Engineer: The target is the phage head-tail adaptor from Paracoccaceae: MIKADFYKPTITKGDYQEDILSWAHQFSSGVKTKTVTFKDILAAQQSVSDVSLLVYCRKNPNTMAIESNWQVELAGDRYEVNGIDANPSNRAEIILYCERVTP

The starting minibinder is: HNNVRNYTIEELEDQLETLEQFYSFYARQLREYQNQLAAAPPGDKKRRAELRAKVARSRRKAALFFFAIEIIRAVLAEKQ

A model of the two together, with the target as the first chain:
């Protein structure tokens, strides 16, 4: 189990009425992960994110609120939630399909 | 020069299982978006454009994981 921090995208208005994207911390949870590092598999042929991550969370009111395009921070890296399986074989868990955010 | 050739069979099998889970998810997502696009009213151009973009992205993701799966399977076959 590792500590993960979950962030919701929030749009606010700047001084000139422009949209400003910010990340609002929602909760922390212990999670289990499984990692795919495409760099090891595809060598230098891919220009997309080289890390994809399955995140296993306990099902509770906090984790059930997670949506696509939230971000999760764990082990010093930030990942975008691209998909959610709320009904996996283990009904006590949800599975998040995540990809590392590139600068 | 794939670094996965240095993985153990156990590590390769763990990677394959994870890749297959990602592939299954994006393949299902692709099918769901294709169904939504087929059901969308022809006059709703904004929604249809959004769905086409989602279809294209899901297709690219599924293809990426499928390609990675094929590489891992080939390396496993060489070690066995």

Analyst: None of these binders has been made or tested, so every structure and outcome is computed rather than measured.

Engineer: The first mutant has Q15L and I71V. Binder Q15, in helix 1, hydrogen-bonds to the backbone of target T35, and I71, in helix 2, rests against target I41. What happens?

Analyst: Predicted binding is stronger, and this becomes the template for further edits. L15 and V71 both touch target I41, though binder T18 loses target V36. Surrounding I41 with nonpolar side chains may be worth more than the hydrogen bond, but either edit could be responsible.

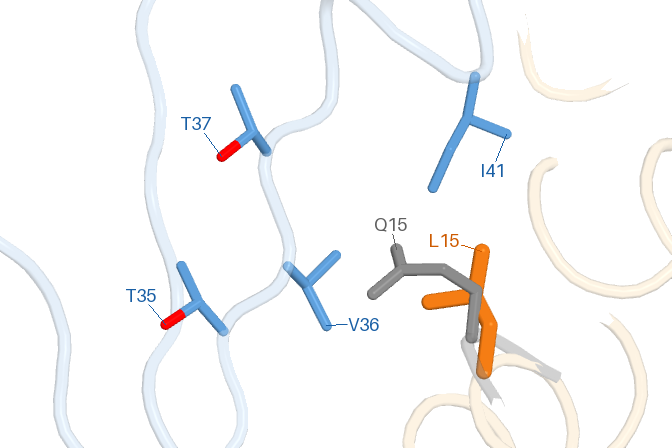
Q15L near target T35, V36 and I41, with the old side chain gray, the new one orange and target residues blue. Only one of the repeated predictions is pictured each time, with dashes for its possible hydrogen bonds; the text follows the consensus of the predictions, so the two can differ.

Engineer: What about F67L and A68V in helix 2? F67 grazes target L42, and A68 sits against target F38 and I41.

Analyst: The mutant underperforms badly in silico. L67 only brushes target L42 and Q46, V68 adds target L42, and binder F65 loses target S52. Branched valine may hold the helix away where alanine fits closely.

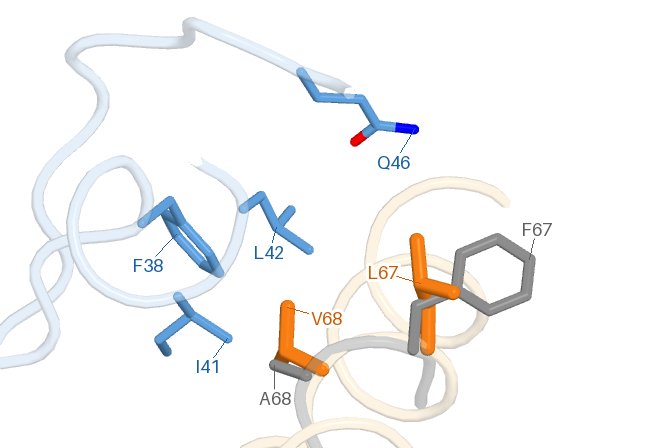
A68V and F67L beside target F38, I41, L42 and Q46.

Engineer: And T18W with Y26N, in helix 1? T18 touches target L54, while Y26 hydrogen-bonds to target N82 and E99.

Analyst: They are predicted to impair binding severely. No reliable pose emerges, so crowding by tryptophan and the shorter reach of asparagine are only possible causes.

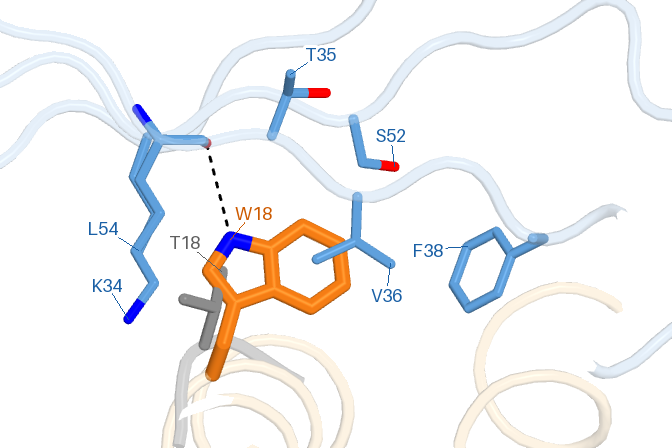
T18W with target V36, F38, S52 and L54.

Engineer: Take R57N and F65Y in helix 2. R57 skims target N82 and E99, and F65 lies against target F38 and S52.

Analyst: Predicted binding is much weaker. N57 has no steady partner. Y65 keeps target F38 and hydrogen-bonds to S52, but binder A68 loses F38. Accommodating the hydroxyl may shift the helix, although the edit at 57 could also matter.

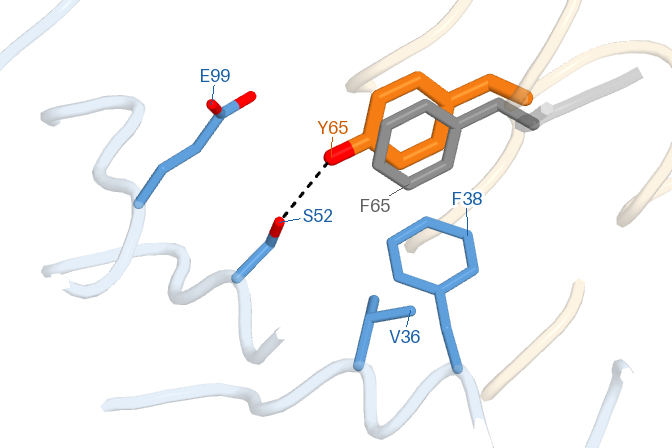
F65Y among target V36, F38, S52 and E99.

Engineer: How do Y26F and L64F fare? Y26 bonds to target N82 and E99, and L64, in helix 2, contacts target F38.

Analyst: That pair is expected to hurt greatly, and the binder cannot be placed with confidence. Phenylalanine lacks the hydroxyl for those bonds at 26 and adds bulk at 64; either might be costly.

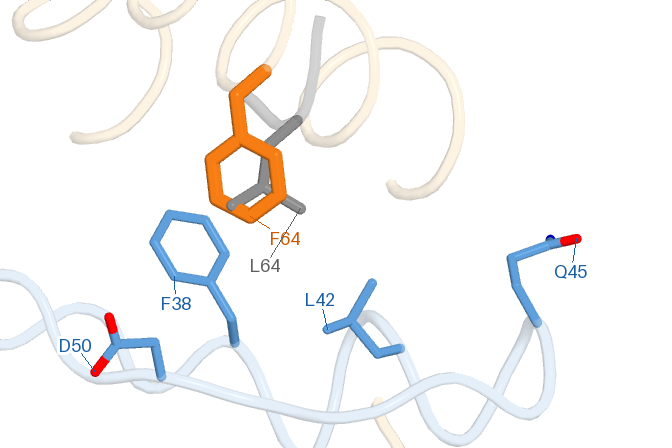
L64F near target F38, L42, Q45 and D50.

Engineer: Consider L15V in helix 1 and I72K in helix 2. Both existing residues press on target I41.

Analyst: The mutant is inferior by the score. V15 just grazes target V36, and K72 forms a salt bridge with target D40. Binder V4, L19 and A68 also lose target I41, although F67 gains it. The charge pair apparently cannot make up for the disrupted hydrophobic cluster.

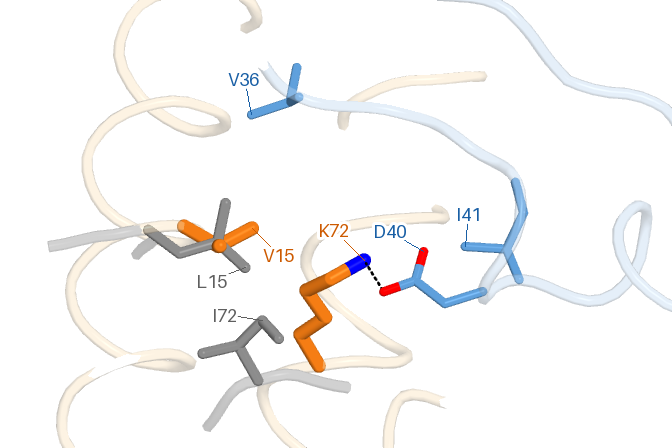
L15V and I72K with target V36, D40 and I41.

Engineer: What of Y26A with A68Q? Y26 has its bonds to target N82 and E99, and A68 nestles against target F38 and I41.

Analyst: Predicted binding is far weaker, with no dependable pose. Alanine cannot make tyrosine's bonds, and glutamine brings a long polar side chain to a nonpolar spot, so both are plausible causes.

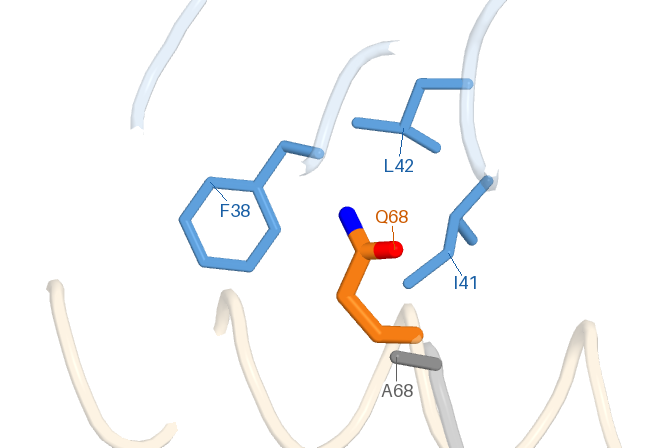
A68Q beside target F38, I41 and L42.

Engineer: Suppose Y26F, Q29Y and F67Y come together. Y26 bonds to target N82 and E99, Q29 in the same helix brushes N82, and F67 lightly touches target L42.

Analyst: This mutant underperforms by a wide margin in silico. Its placement is too uncertain for contacts to explain why, though the missing hydroxyl at 26 is again a suspect.

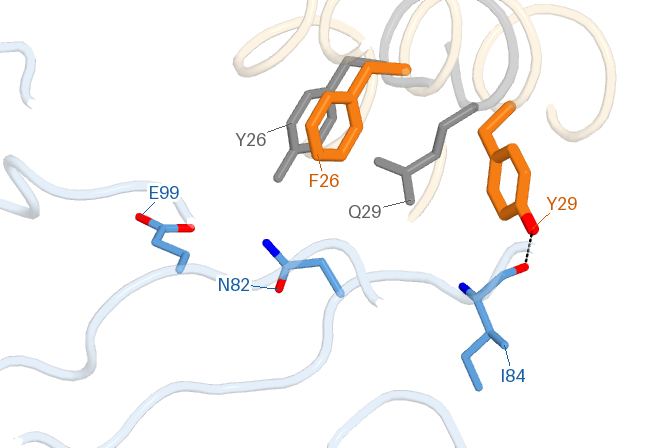
Y26F and Q29Y near target N82, I84 and E99.

Engineer: Next are H1R and N2K in the opening loop, plus R57H. H1 grazes target K39 and D40, N2 has a backbone hydrogen bond with D40, and R57 skims target N82 and E99.

Analyst: Together they are predicted to improve binding, and all three enter the template. R1 has no steady contact and K2 hardly reaches target D40, but H57 hydrogen-bonds to target E99. Binder Q29 now bonds to the backbone of target N82, R60 pairs with target D50, and K61 bonds to target S52. This polar network may outweigh the contacts lost by binder L19, Q21 and Y26 with target I41, L54 and E99, respectively. No single edit can take the credit.

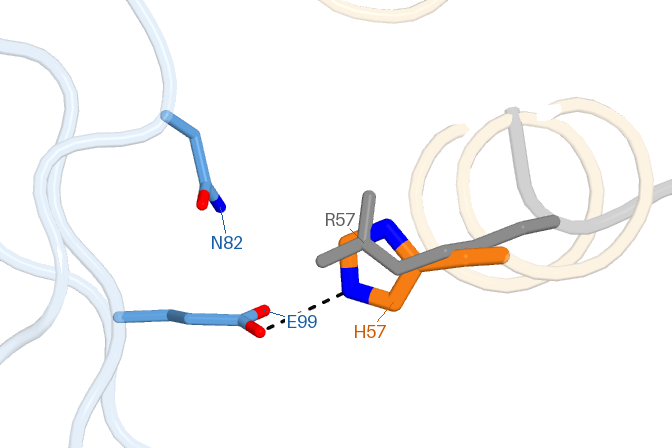
R57H with target N82 and E99.

Engineer: What about Y26F, R60L and V71I? Y26 touches and bonds to target N82, R60 in helix 2 has its salt bridge with target D50, and V71 contacts target I41.

Analyst: The result is far inferior by the score and lacks a trustworthy pose. Isoleucine at 71 touches target I41 in the starting design, so losing the hydroxyl or the charge seems a likelier cause.

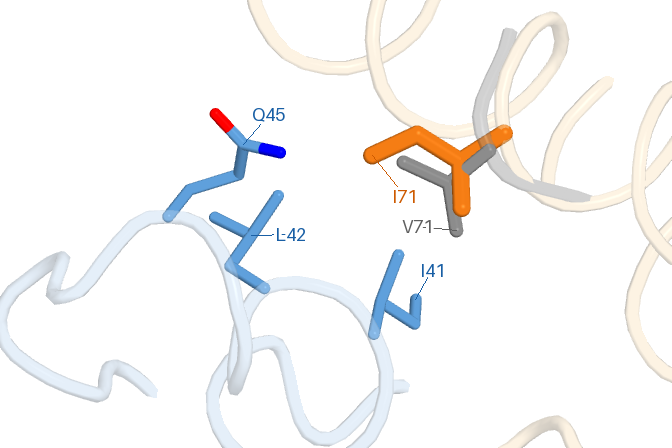
V71I near target I41, L42 and Q45.

Engineer: And F22D with R60L? F22, in helix 1, lies across target V36, S52, L53, L54 and Y97, while R60 pairs with target D50.

Analyst: These edits are expected to hurt severely, and the pose is unresolved. Aspartate would put a charge on a largely nonpolar strand surface, and leucine cannot keep the salt bridge; both probably contribute.

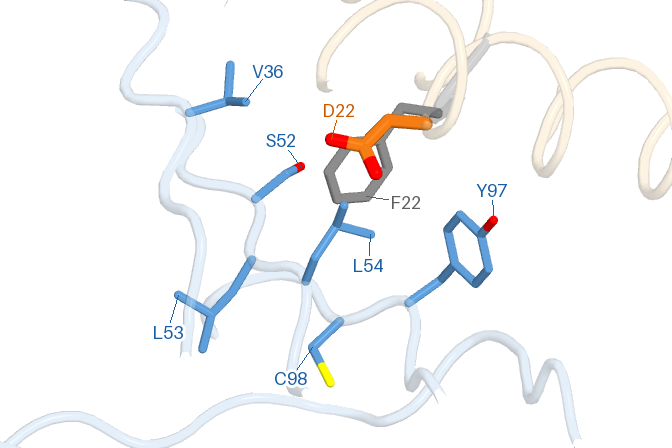
F22D laid onto the template's pose, with target V36, S52, L53, L54 and Y97.

Engineer: How about L19A and F22R? L19, in helix 1, touches target V36, and F22 covers that same strand surface.

Analyst: Predicted binding is much weaker, again without a reliable pose. Arginine fares poorly as aspartate does, suggesting that the patch disfavors either charge, though shortening L19 may also cost packing.

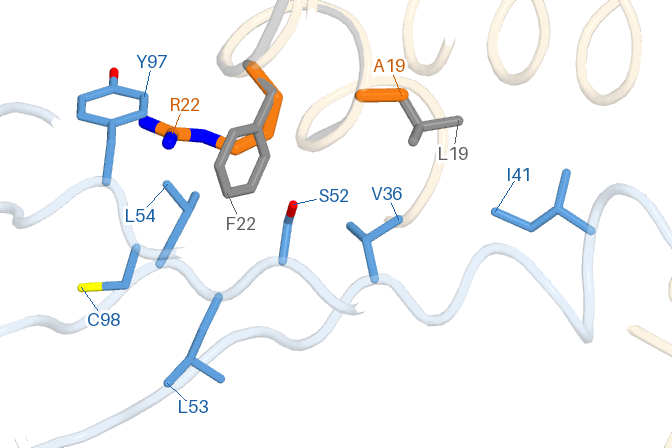
F22R and L19A laid onto the template's pose, with target V36, I41, L54 and Y97.

Engineer: Now V4A and Y26F. V4, in the opening loop, contacts target I41, and Y26 touches and bonds to target N82.

Analyst: The pair is predicted to impair binding greatly. A4 makes a backbone-to-backbone hydrogen bond with target D40, and F26 still touches target N82 but cannot bond to it. Despite some gains elsewhere, binder H57 loses its bond to target E99, and R60 its bridge to target D50. The hydroxyl may help organize this network, although Y26F never appears alone.

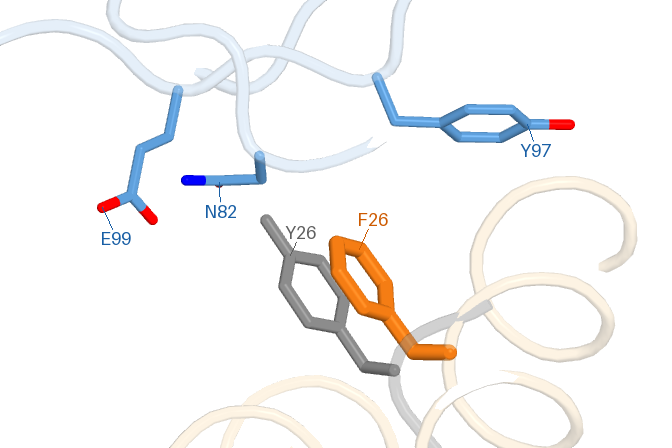
Y26F beside target N82, Y97 and E99.

Engineer: What do L15M and K61Y do? L15 rests on target I41. K61, in helix 2, forms salt bridges with target D50 and E99 and bonds to S52.

Analyst: In silico, the mutant underperforms heavily. M15 keeps target I41, while Y61 lies against target V48 and E99 without the salt bridges. Binder H57 and R60 lose their polar links too. Removing a positive charge between two acidic residues is the likelier problem.

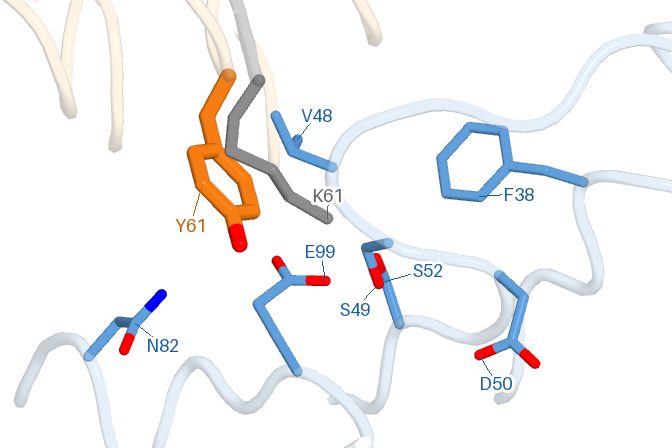
K61Y among target V48, D50, S52 and E99.

Engineer: Consider F65H and F67K. F65 now contacts target V36 and F38, and F67 contacts target L42 and Q45.

Analyst: This mutant outperforms the template in silico and replaces it. H65 keeps target F38 and hydrogen-bonds to S52, while K67 leans on target L42. Binder L15 and T18 gain target V36 and L19 gains target F38, though F22 loses V36, and H57 and K61 lose hydrogen bonds. Tyrosine at 65 also bonds to S52, so histidine's smaller ring may be what suits the site, but K67 could share the credit.

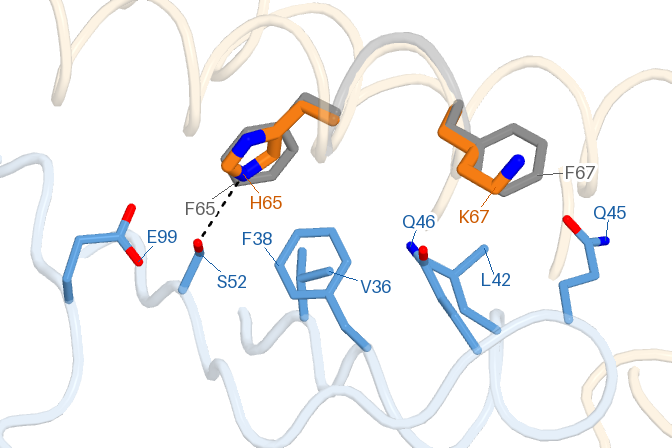
F65H and F67K with target V36, F38, L42, Q45 and S52.

Engineer: And H65I, A68L and V71F? H65 touches target F38 and bonds to S52, A68 meets target F38 and I41, and V71 rests on target I41.

Analyst: They are expected to hurt a great deal. I65 keeps target F38 without the S52 bond, L68 adds target L42, and F71 scarcely reaches target I41. Binder Y26 loses its bond to target N82, though H57 and K61 regain theirs. The extra bulk may change how both helices sit.

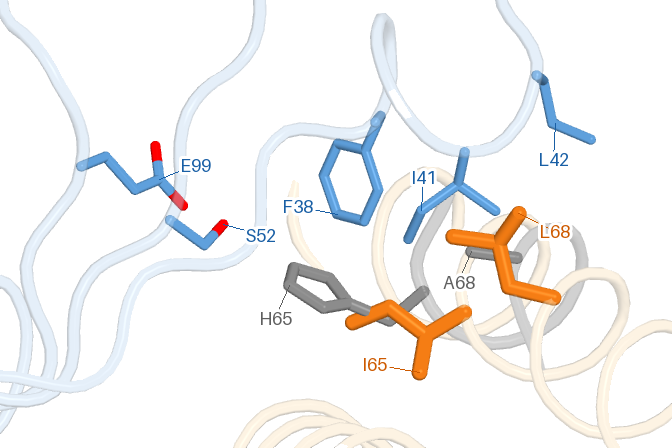
A68L and H65I near target F38, I41, L42 and S52.

Engineer: What about F25L and H65R? F25, in helix 1, covers target N82, G83 and Y97, and H65 engages target F38 and S52.

Analyst: Predicted binding is weaker. Both new residues keep those partners, and R65 adds salt bridges with target D50 and E99, but binder K61 loses E99. Arginine may simply compete with that lysine, and leucine may cover its patch less fully than a ring.

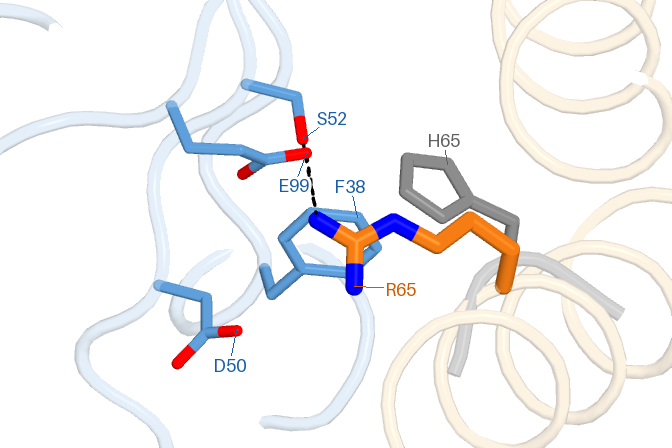
H65R with target F38, D50, S52 and E99.

Engineer: Which design comes out best overall?

Analyst: The template carrying H1R, N2K, Q15L, R57H, F65H, F67K and I71V, which is far superior to the start by the score: RKNVRNYTIEELEDLLETLEQFYSFYARQLREYQNQLAAAPPGDKKRRAELRAKVAHSRRKAALHFKAIEVIRAVLAEKQ

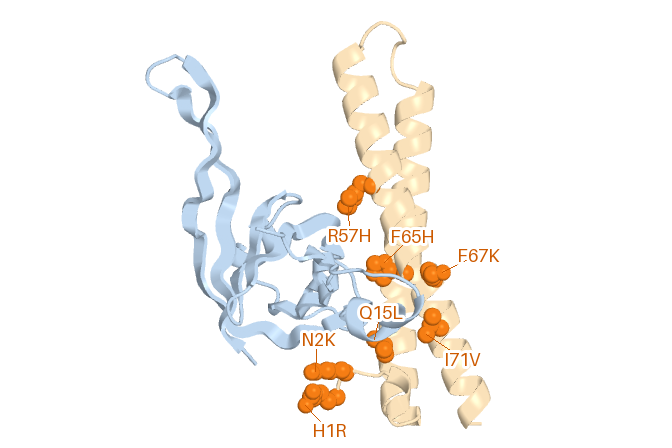
The whole final complex, with the target pale blue, the binder pale orange and side chains that differ from the start as orange spheres.

Engineer: So what does this target want from a binder?

Analyst: The predictions favor a hydrophobic core with a polar border, though each position's role is inferred from combined edits. Binder V4, L15, A68, V71 and I72 surround target I41 with aliphatic side chains, while L19 and L64 cover target F38. Aromatic F22 and F25 lie on the strands around target L54 and Y97.

At the border, they favor tyrosine at binder 26 to bond with target N82 and E99, and positive charges at 60 and 61 facing target D50 and E99. At 65, a compact histidine can both touch target F38 and bond to S52.

They argue against charge at binder 22 or 72, anything larger than alanine at 68, and losing the hydroxyl at 26 or the charges at 60 and 61. An added salt bridge or hydrogen bond seems a poor trade when it displaces the core packing or an existing charge pair.